# Side-chain changes in a minibinder against a bacterial thioesterase

The target was a bacterial thioesterase.

Target sequence: MARVTLDLPEQFIYTHTINVRMTDLNTGKHVGNDQMISLLSEARYRFFCHIGFDQFDTDKQSIVVTDLVATYKTESFAQDDLQFEVGLMDFNKYGADLIFRVSKQPGGQLVVLAKQGFVFFDHQSHAIMPVPTAFREQFADLA

Starting binder sequence: MSEIERELRKAFREMKREAKKNGNTLEGFQKMVTKFFEEYAEDFTNEEYREYKRVALELLLELTQ

All structures and binding outcomes described here were computed, and none was measured.

## F29Q/N46Y

The first candidate changed two residues of the starting binder, its parent. F29, in helix 2, had rested against target V64, while N46, in helix 3, had contacted target V4 and hydrogen-bonded to T5. The pair was predicted to be very harmful and was dropped. No reliable binding pose emerged, so the loss could not be assigned to either change.

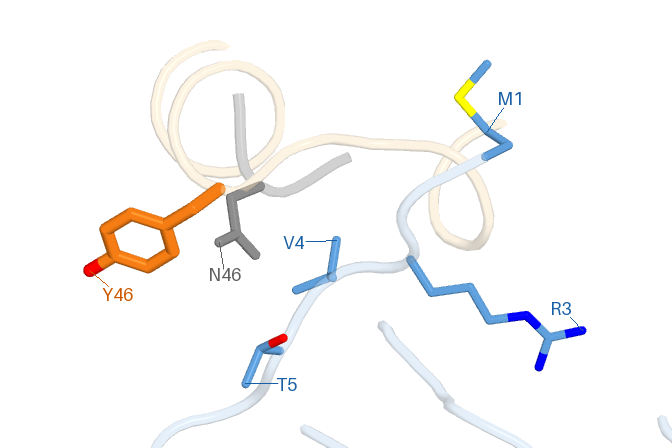
N46Y near target M1, R3, V4 and T5, with the old side chain in gray, the new one in orange and target residues in blue. Only one of the repeated predictions is pictured each time, with dashes for its possible hydrogen bonds; some don't hold up in repeat predictions, and the text doesn't count them.

## Q30W/L60G

Binder Q30 had lain against target V64 and V65, hydrogen-bonding to the V65 backbone, and L60 in helix 3 had contacted target V64 and I128. Predicted affinity was lower, and the parent was kept. W30 met V64 and T66 without that bond, G60 only grazed I128, and the binder shifted, taking its L26 and F29 off V64. Added bulk, lost hydrophobic contact or both may have been responsible.

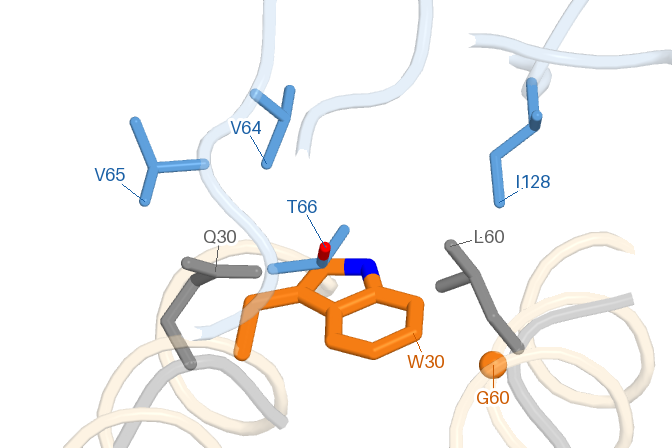
Q30W/L60G with target V64, V65, T66 and I128, the old binder overlaid on the new pose.

## T34D

Binder T34, in helix 2, had only brushed target I37. Aspartate here was expected to reduce affinity sharply and was rejected. No dependable pose was found, but a charge beside a hydrophobic side chain may have been costly to shield from water.

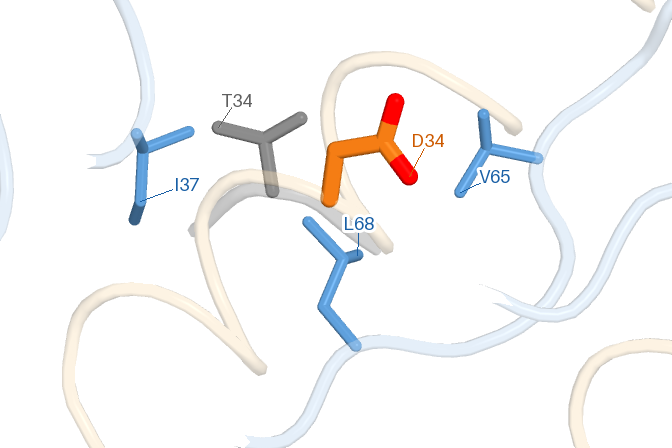
T34D near target I37, V65 and L68, the variant overlaid on the parent's pose.

## E42D/Y49K

Binder loop residue E42 had contacted target Y72 and hydrogen-bonded through its backbone to R3. Y49, in helix 3, had lain against target V4, V69 and K115. The combination was computed to be strongly unfavorable and was discarded. It gave no credible pose. Replacing a ring with a positive charge near K115 was a plausible cause, although the shorter acid at 42 may also have contributed.

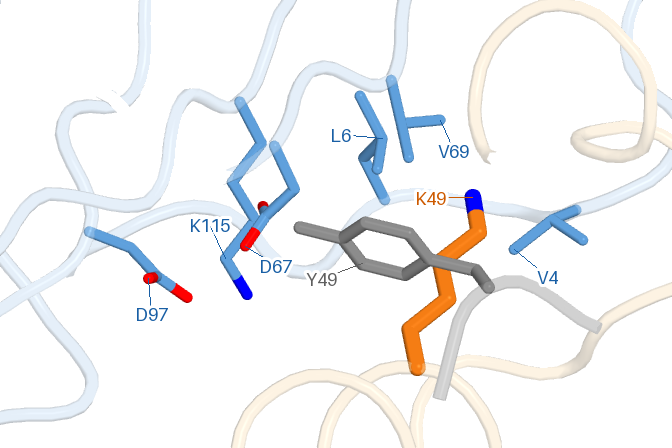
Y49K among target V4, L6, D67, V69, D97 and K115.

## V33N/N46F

Binder V33, in helix 2, had rested on target T66, and N46 on V4 and T5. Together the changes were predicted to be harmless but no improvement, so the parent stayed. N33 hydrogen-bonded to the target backbone at V65 and T66, whereas F46 merely skimmed A2 and V4. New bonds at one site may have offset those lost at the other.

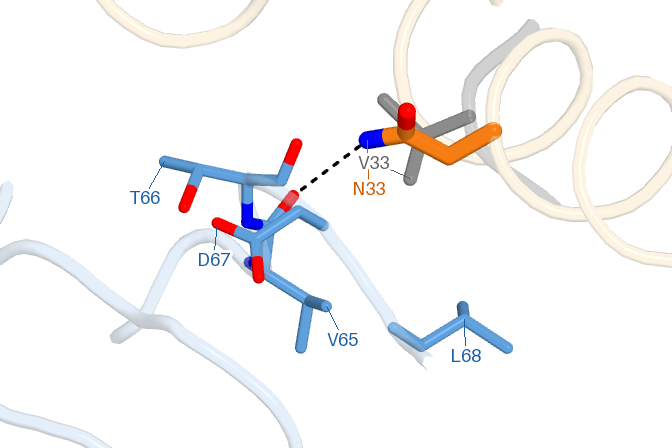
V33N beside target V65, T66, D67 and L68.

## F44L/L60M

Binder F44, in the loop, had contacted target V69 and shared a backbone hydrogen bond with V4, while L60 had sat against V64 and I128. Predicted affinity fell steeply, and neither change was kept. The candidate lacked a trustworthy pose. Both replacements were hydrophobic, suggesting that shape mattered at one or both sites.

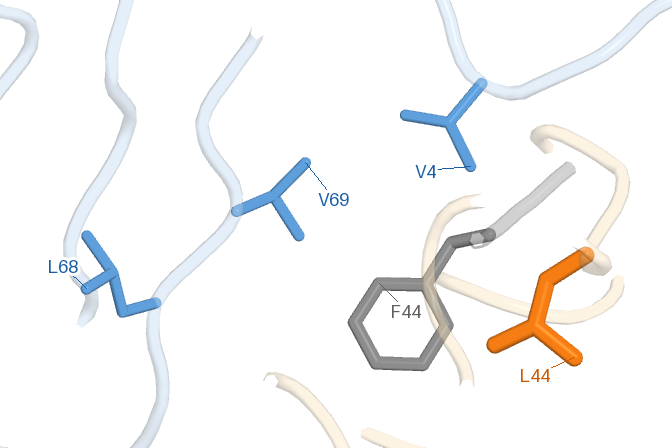
F44L near target V4, L68 and V69.

## N46M

Binder N46, the hydrogen-bonding partner of target T5, was next changed alone. Methionine was expected to leave affinity about the same and was not adopted. It lay along V4 and T5 without the hydrogen bonds, so its flexible nonpolar chain may have compensated for them.

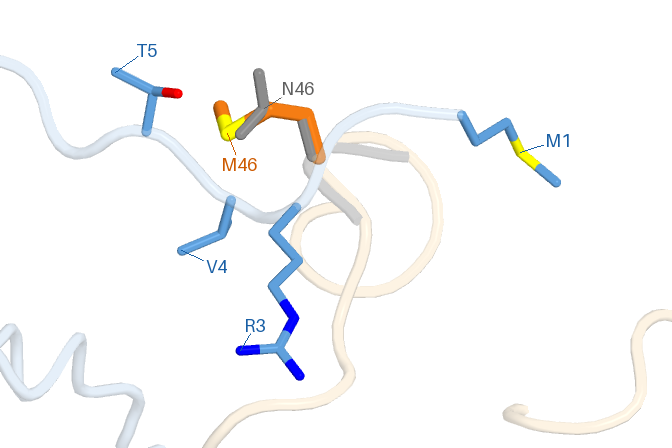
N46M beside target M1, R3, V4 and T5.

## Y49F

This change removed only the hydroxyl from binder Y49, whose side chain had touched target V4, V69 and K115. It was computed to be highly unfavorable, and tyrosine was retained. No reliable pose remained. The hydroxyl apparently mattered, although the parent's contacts did not show why.

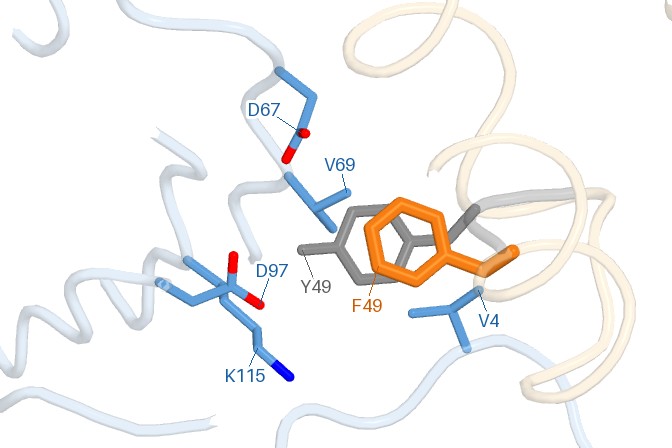
Y49F among target V4, D67, V69, D97 and K115.

## Q30E/D43N

Binder Q30 had hydrogen-bonded to the backbone of target V65, and loop residue D43 had made glancing contact with target R3. The pair was predicted to be helpful, and this candidate became the parent. E30 only brushed I63, V64 and V65, and N43 stayed marginal against R3. Elsewhere, binder V33, F37 and E42 gained contacts with target D67, Y72 and T71, respectively, while some others were lost. The local contacts did not explain the gain, and neither change could be credited alone.

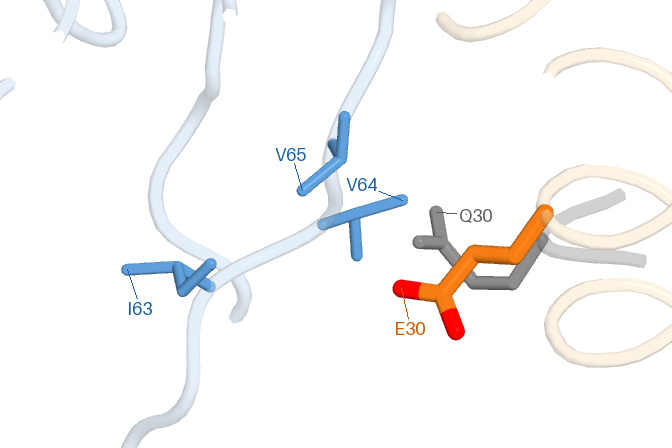
Q30E beside target I63, V64 and V65.

## F29V

In the new parent, binder F29 lightly touched target V64, V65 and T66. Valine was expected to reduce affinity and was not carried forward. V29 did settle against V64, but binder L60 lost that residue, and F37 and E42 lost target Y72 and T71. The smaller side chain may have altered how the helices sat on the target.

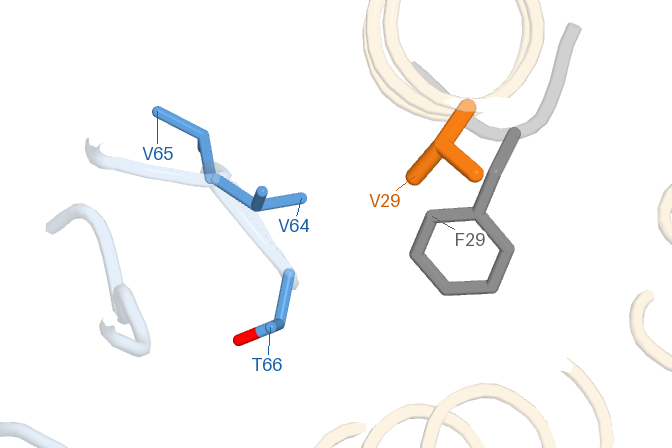
F29V next to target V64, V65 and T66.

## F37L

Binder F37, in helix 2, had spanned target I37, L68, V69, A70 and Y72. With leucine, predicted affinity was much lower, so the parent stood. L37 reached only D67 and L68, and binder E42 lost its hydrogen bond to the target Y72 backbone. Leucine was probably too small to cover this largely nonpolar patch.

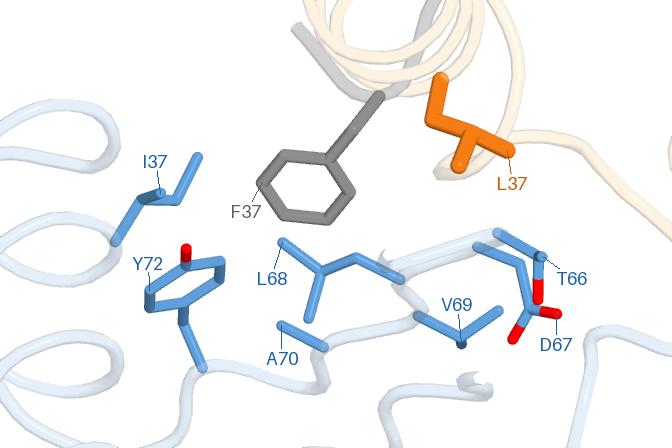
F37L among target I37, T66, D67, L68, V69, A70 and Y72.

## N46L

Binder N46 still contacted target V4 and hydrogen-bonded to the T5 backbone. Leucine was predicted to be very harmful and was rejected. It scarcely reached V4, and binder E42 and F44 lost their contacts with target T71, Y72 and V69. Because methionine had been tolerated in the earlier parent, losing the hydrogen bond was unlikely to be the whole reason. Branched leucine may have fitted less well.

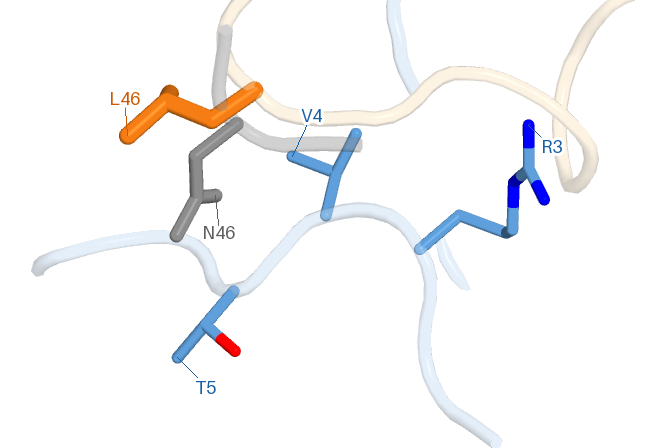
N46L beside target R3, V4 and T5.

## Y52F

Binder Y52, in helix 3, had leaned on target D67 and hydrogen-bonded to the L68 backbone. Removing its hydroxyl was expected to enhance affinity, and the candidate became the new parent. F52 lay against both D67 and L68. Binder F29 regained target V64, E30 hydrogen-bonded to the V65 backbone, and E38 was no longer close to the like charge of target D34. A plain ring may have let the binder settle more comfortably, outweighing the lost bond.

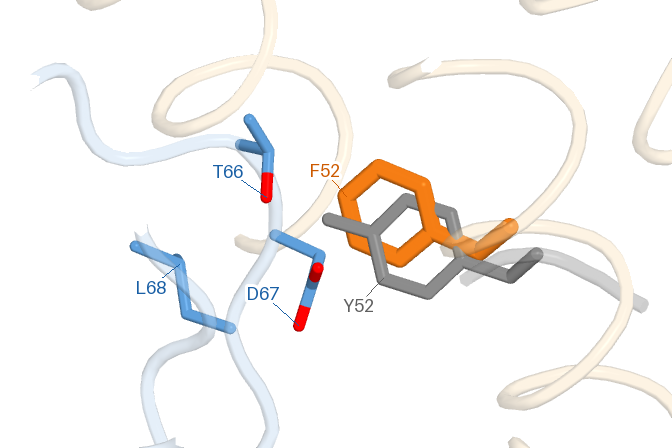
Y52F beside target T66, D67 and L68.

## L61K

Binder L61, near the end of helix 3, had contacted target I128. Lysine was computed to be strongly unfavorable and was discarded. K61 kept I128 and reached Y94, but binder N46 lost a hydrogen bond to target T5, and Y49 left L68. A charge probably suited this hydrophobic spot poorly, though the contacts explained little of so large a loss.

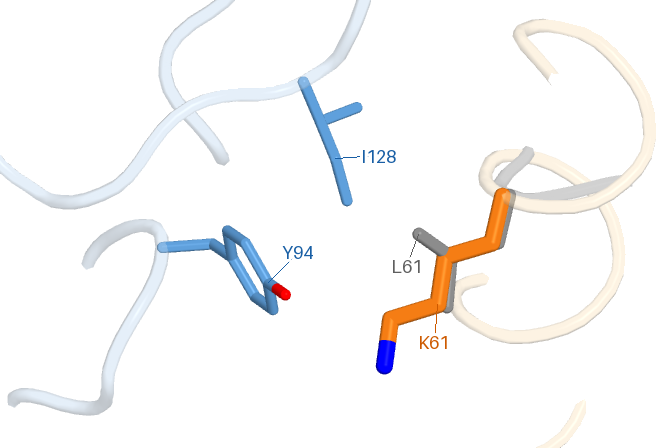
L61K near target Y94 and I128.

## A56S

Binder A56, in helix 3, had sat against target T66. Predicted affinity was essentially unchanged with serine, and alanine stayed. S56 kept the contact and added a hydrogen bond to the T66 backbone, which perhaps only repaid the cost of taking its hydroxyl out of water.

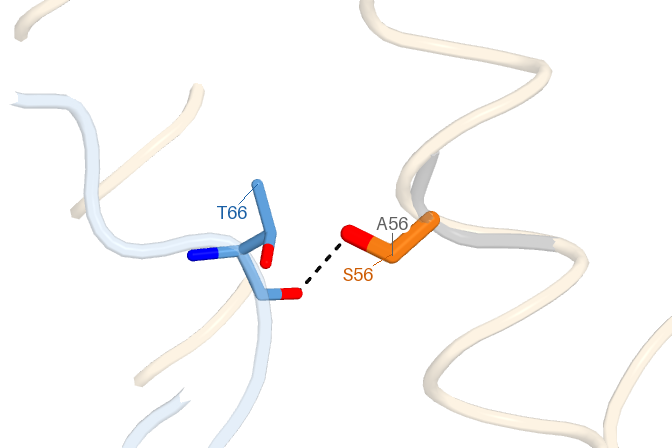
A56S against target T66.

## E30Y

Binder E30 now touched target V64 and hydrogen-bonded to the V65 backbone. Tyrosine was expected to reduce affinity greatly and was not kept. Y30 lay along V65, T66 and D67 without the bond, while binder F29, V33 and T34 lost target V64, T66 and I37, respectively. As tryptophan may have done earlier, the large ring seemed to displace helix 2.

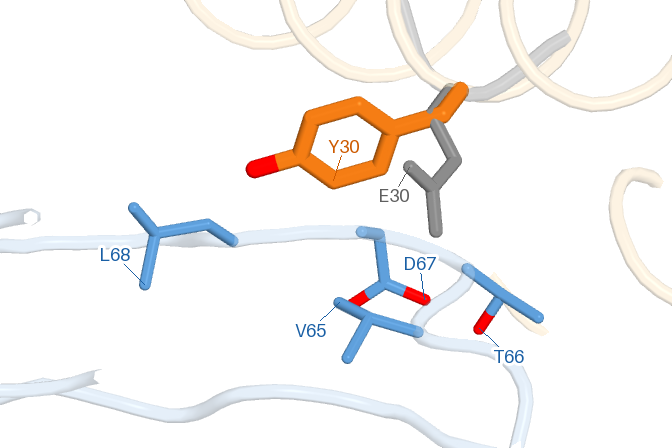
E30Y with target V65, T66, D67 and L68, the old binder overlaid on the new pose.

## F37Y

In this parent, binder F37 covered target I37, L68, V69 and A70. Adding a hydroxyl was computed to be neutral, and phenylalanine remained. Y37 held I37, L68 and V69 and hydrogen-bonded to the A70 backbone. Taken with the leucine result, this suggested that the ring was what mattered.

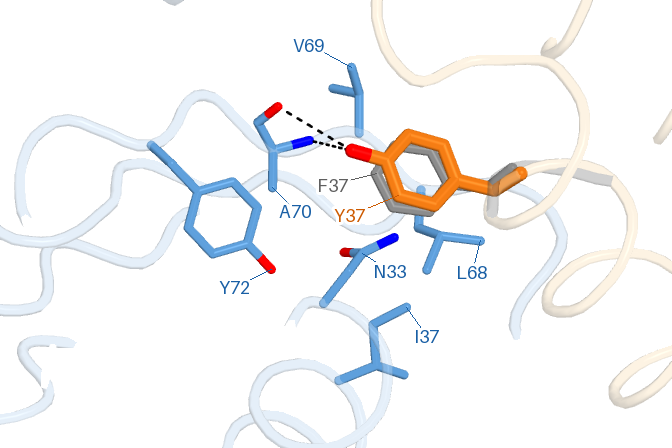
F37Y among target N33, I37, L68, V69, A70 and Y72.

## L57F

Binder L57, in helix 3, had only grazed target V119 and I128. Phenylalanine was predicted to be harmless, though not helpful, and the parent was retained. F57 made fuller contact with V119 and reached Y94, suggesting that this site had room for a ring but gained little from one.

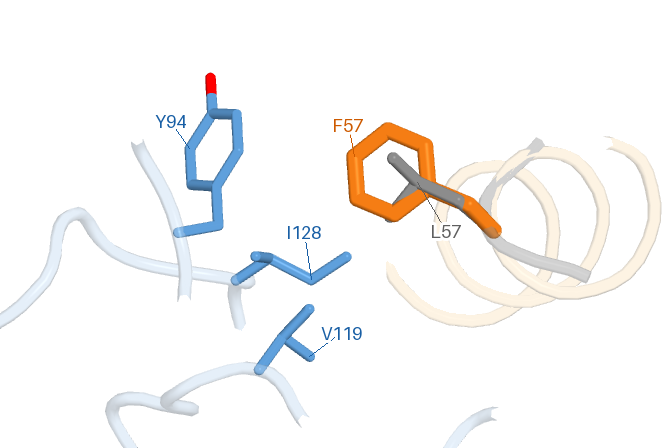
L57F near target Y94, V119 and I128.

## The resulting design

The best design carried Q30E/D43N/Y52F. Its modelled interface was confident, and its predicted affinity was much higher than that of the starting binder.

Final binder sequence: MSEIERELRKAFREMKREAKKNGNTLEGFEKMVTKFFEEYAENFTNEEYREFKRVALELLLELTQ

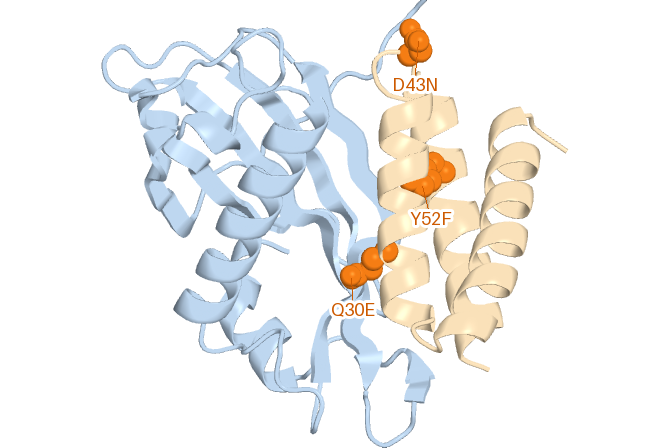
The whole final complex, with the target in pale blue, the binder in pale orange and side chains that differ from the start as orange spheres.

## What the predictions favored

The predictions favored a binder that laid helices 2 and 3 along target V64 to A70. At the center, they favored an aromatic ring at binder 37, against target I37 and L68 to A70, and phenylalanine at 52. Position 49 called for tyrosine, which in the final model hydrogen-bonded to target D67. Binder K53 formed salt bridges with target D67 and D97, but was never varied.

At one end, hydrophobic binder L26, F29, L60 and L61 covered the patch formed by target V64, F121 and I128. At the other, binder F44 and N46 held target V4 and T5, with asparagine or methionine acceptable at 46. Glutamate at 30 and asparagine at 43 were favored as a pair.

The predictions argued against large rings at binder 30, smaller side chains at 29 and 37, aspartate at 34, leucine at 46, phenylalanine at 49 and lysine at 61. Extra hydrogen bonds from 37 or 56, and extra bulk at 57, brought no predicted gain.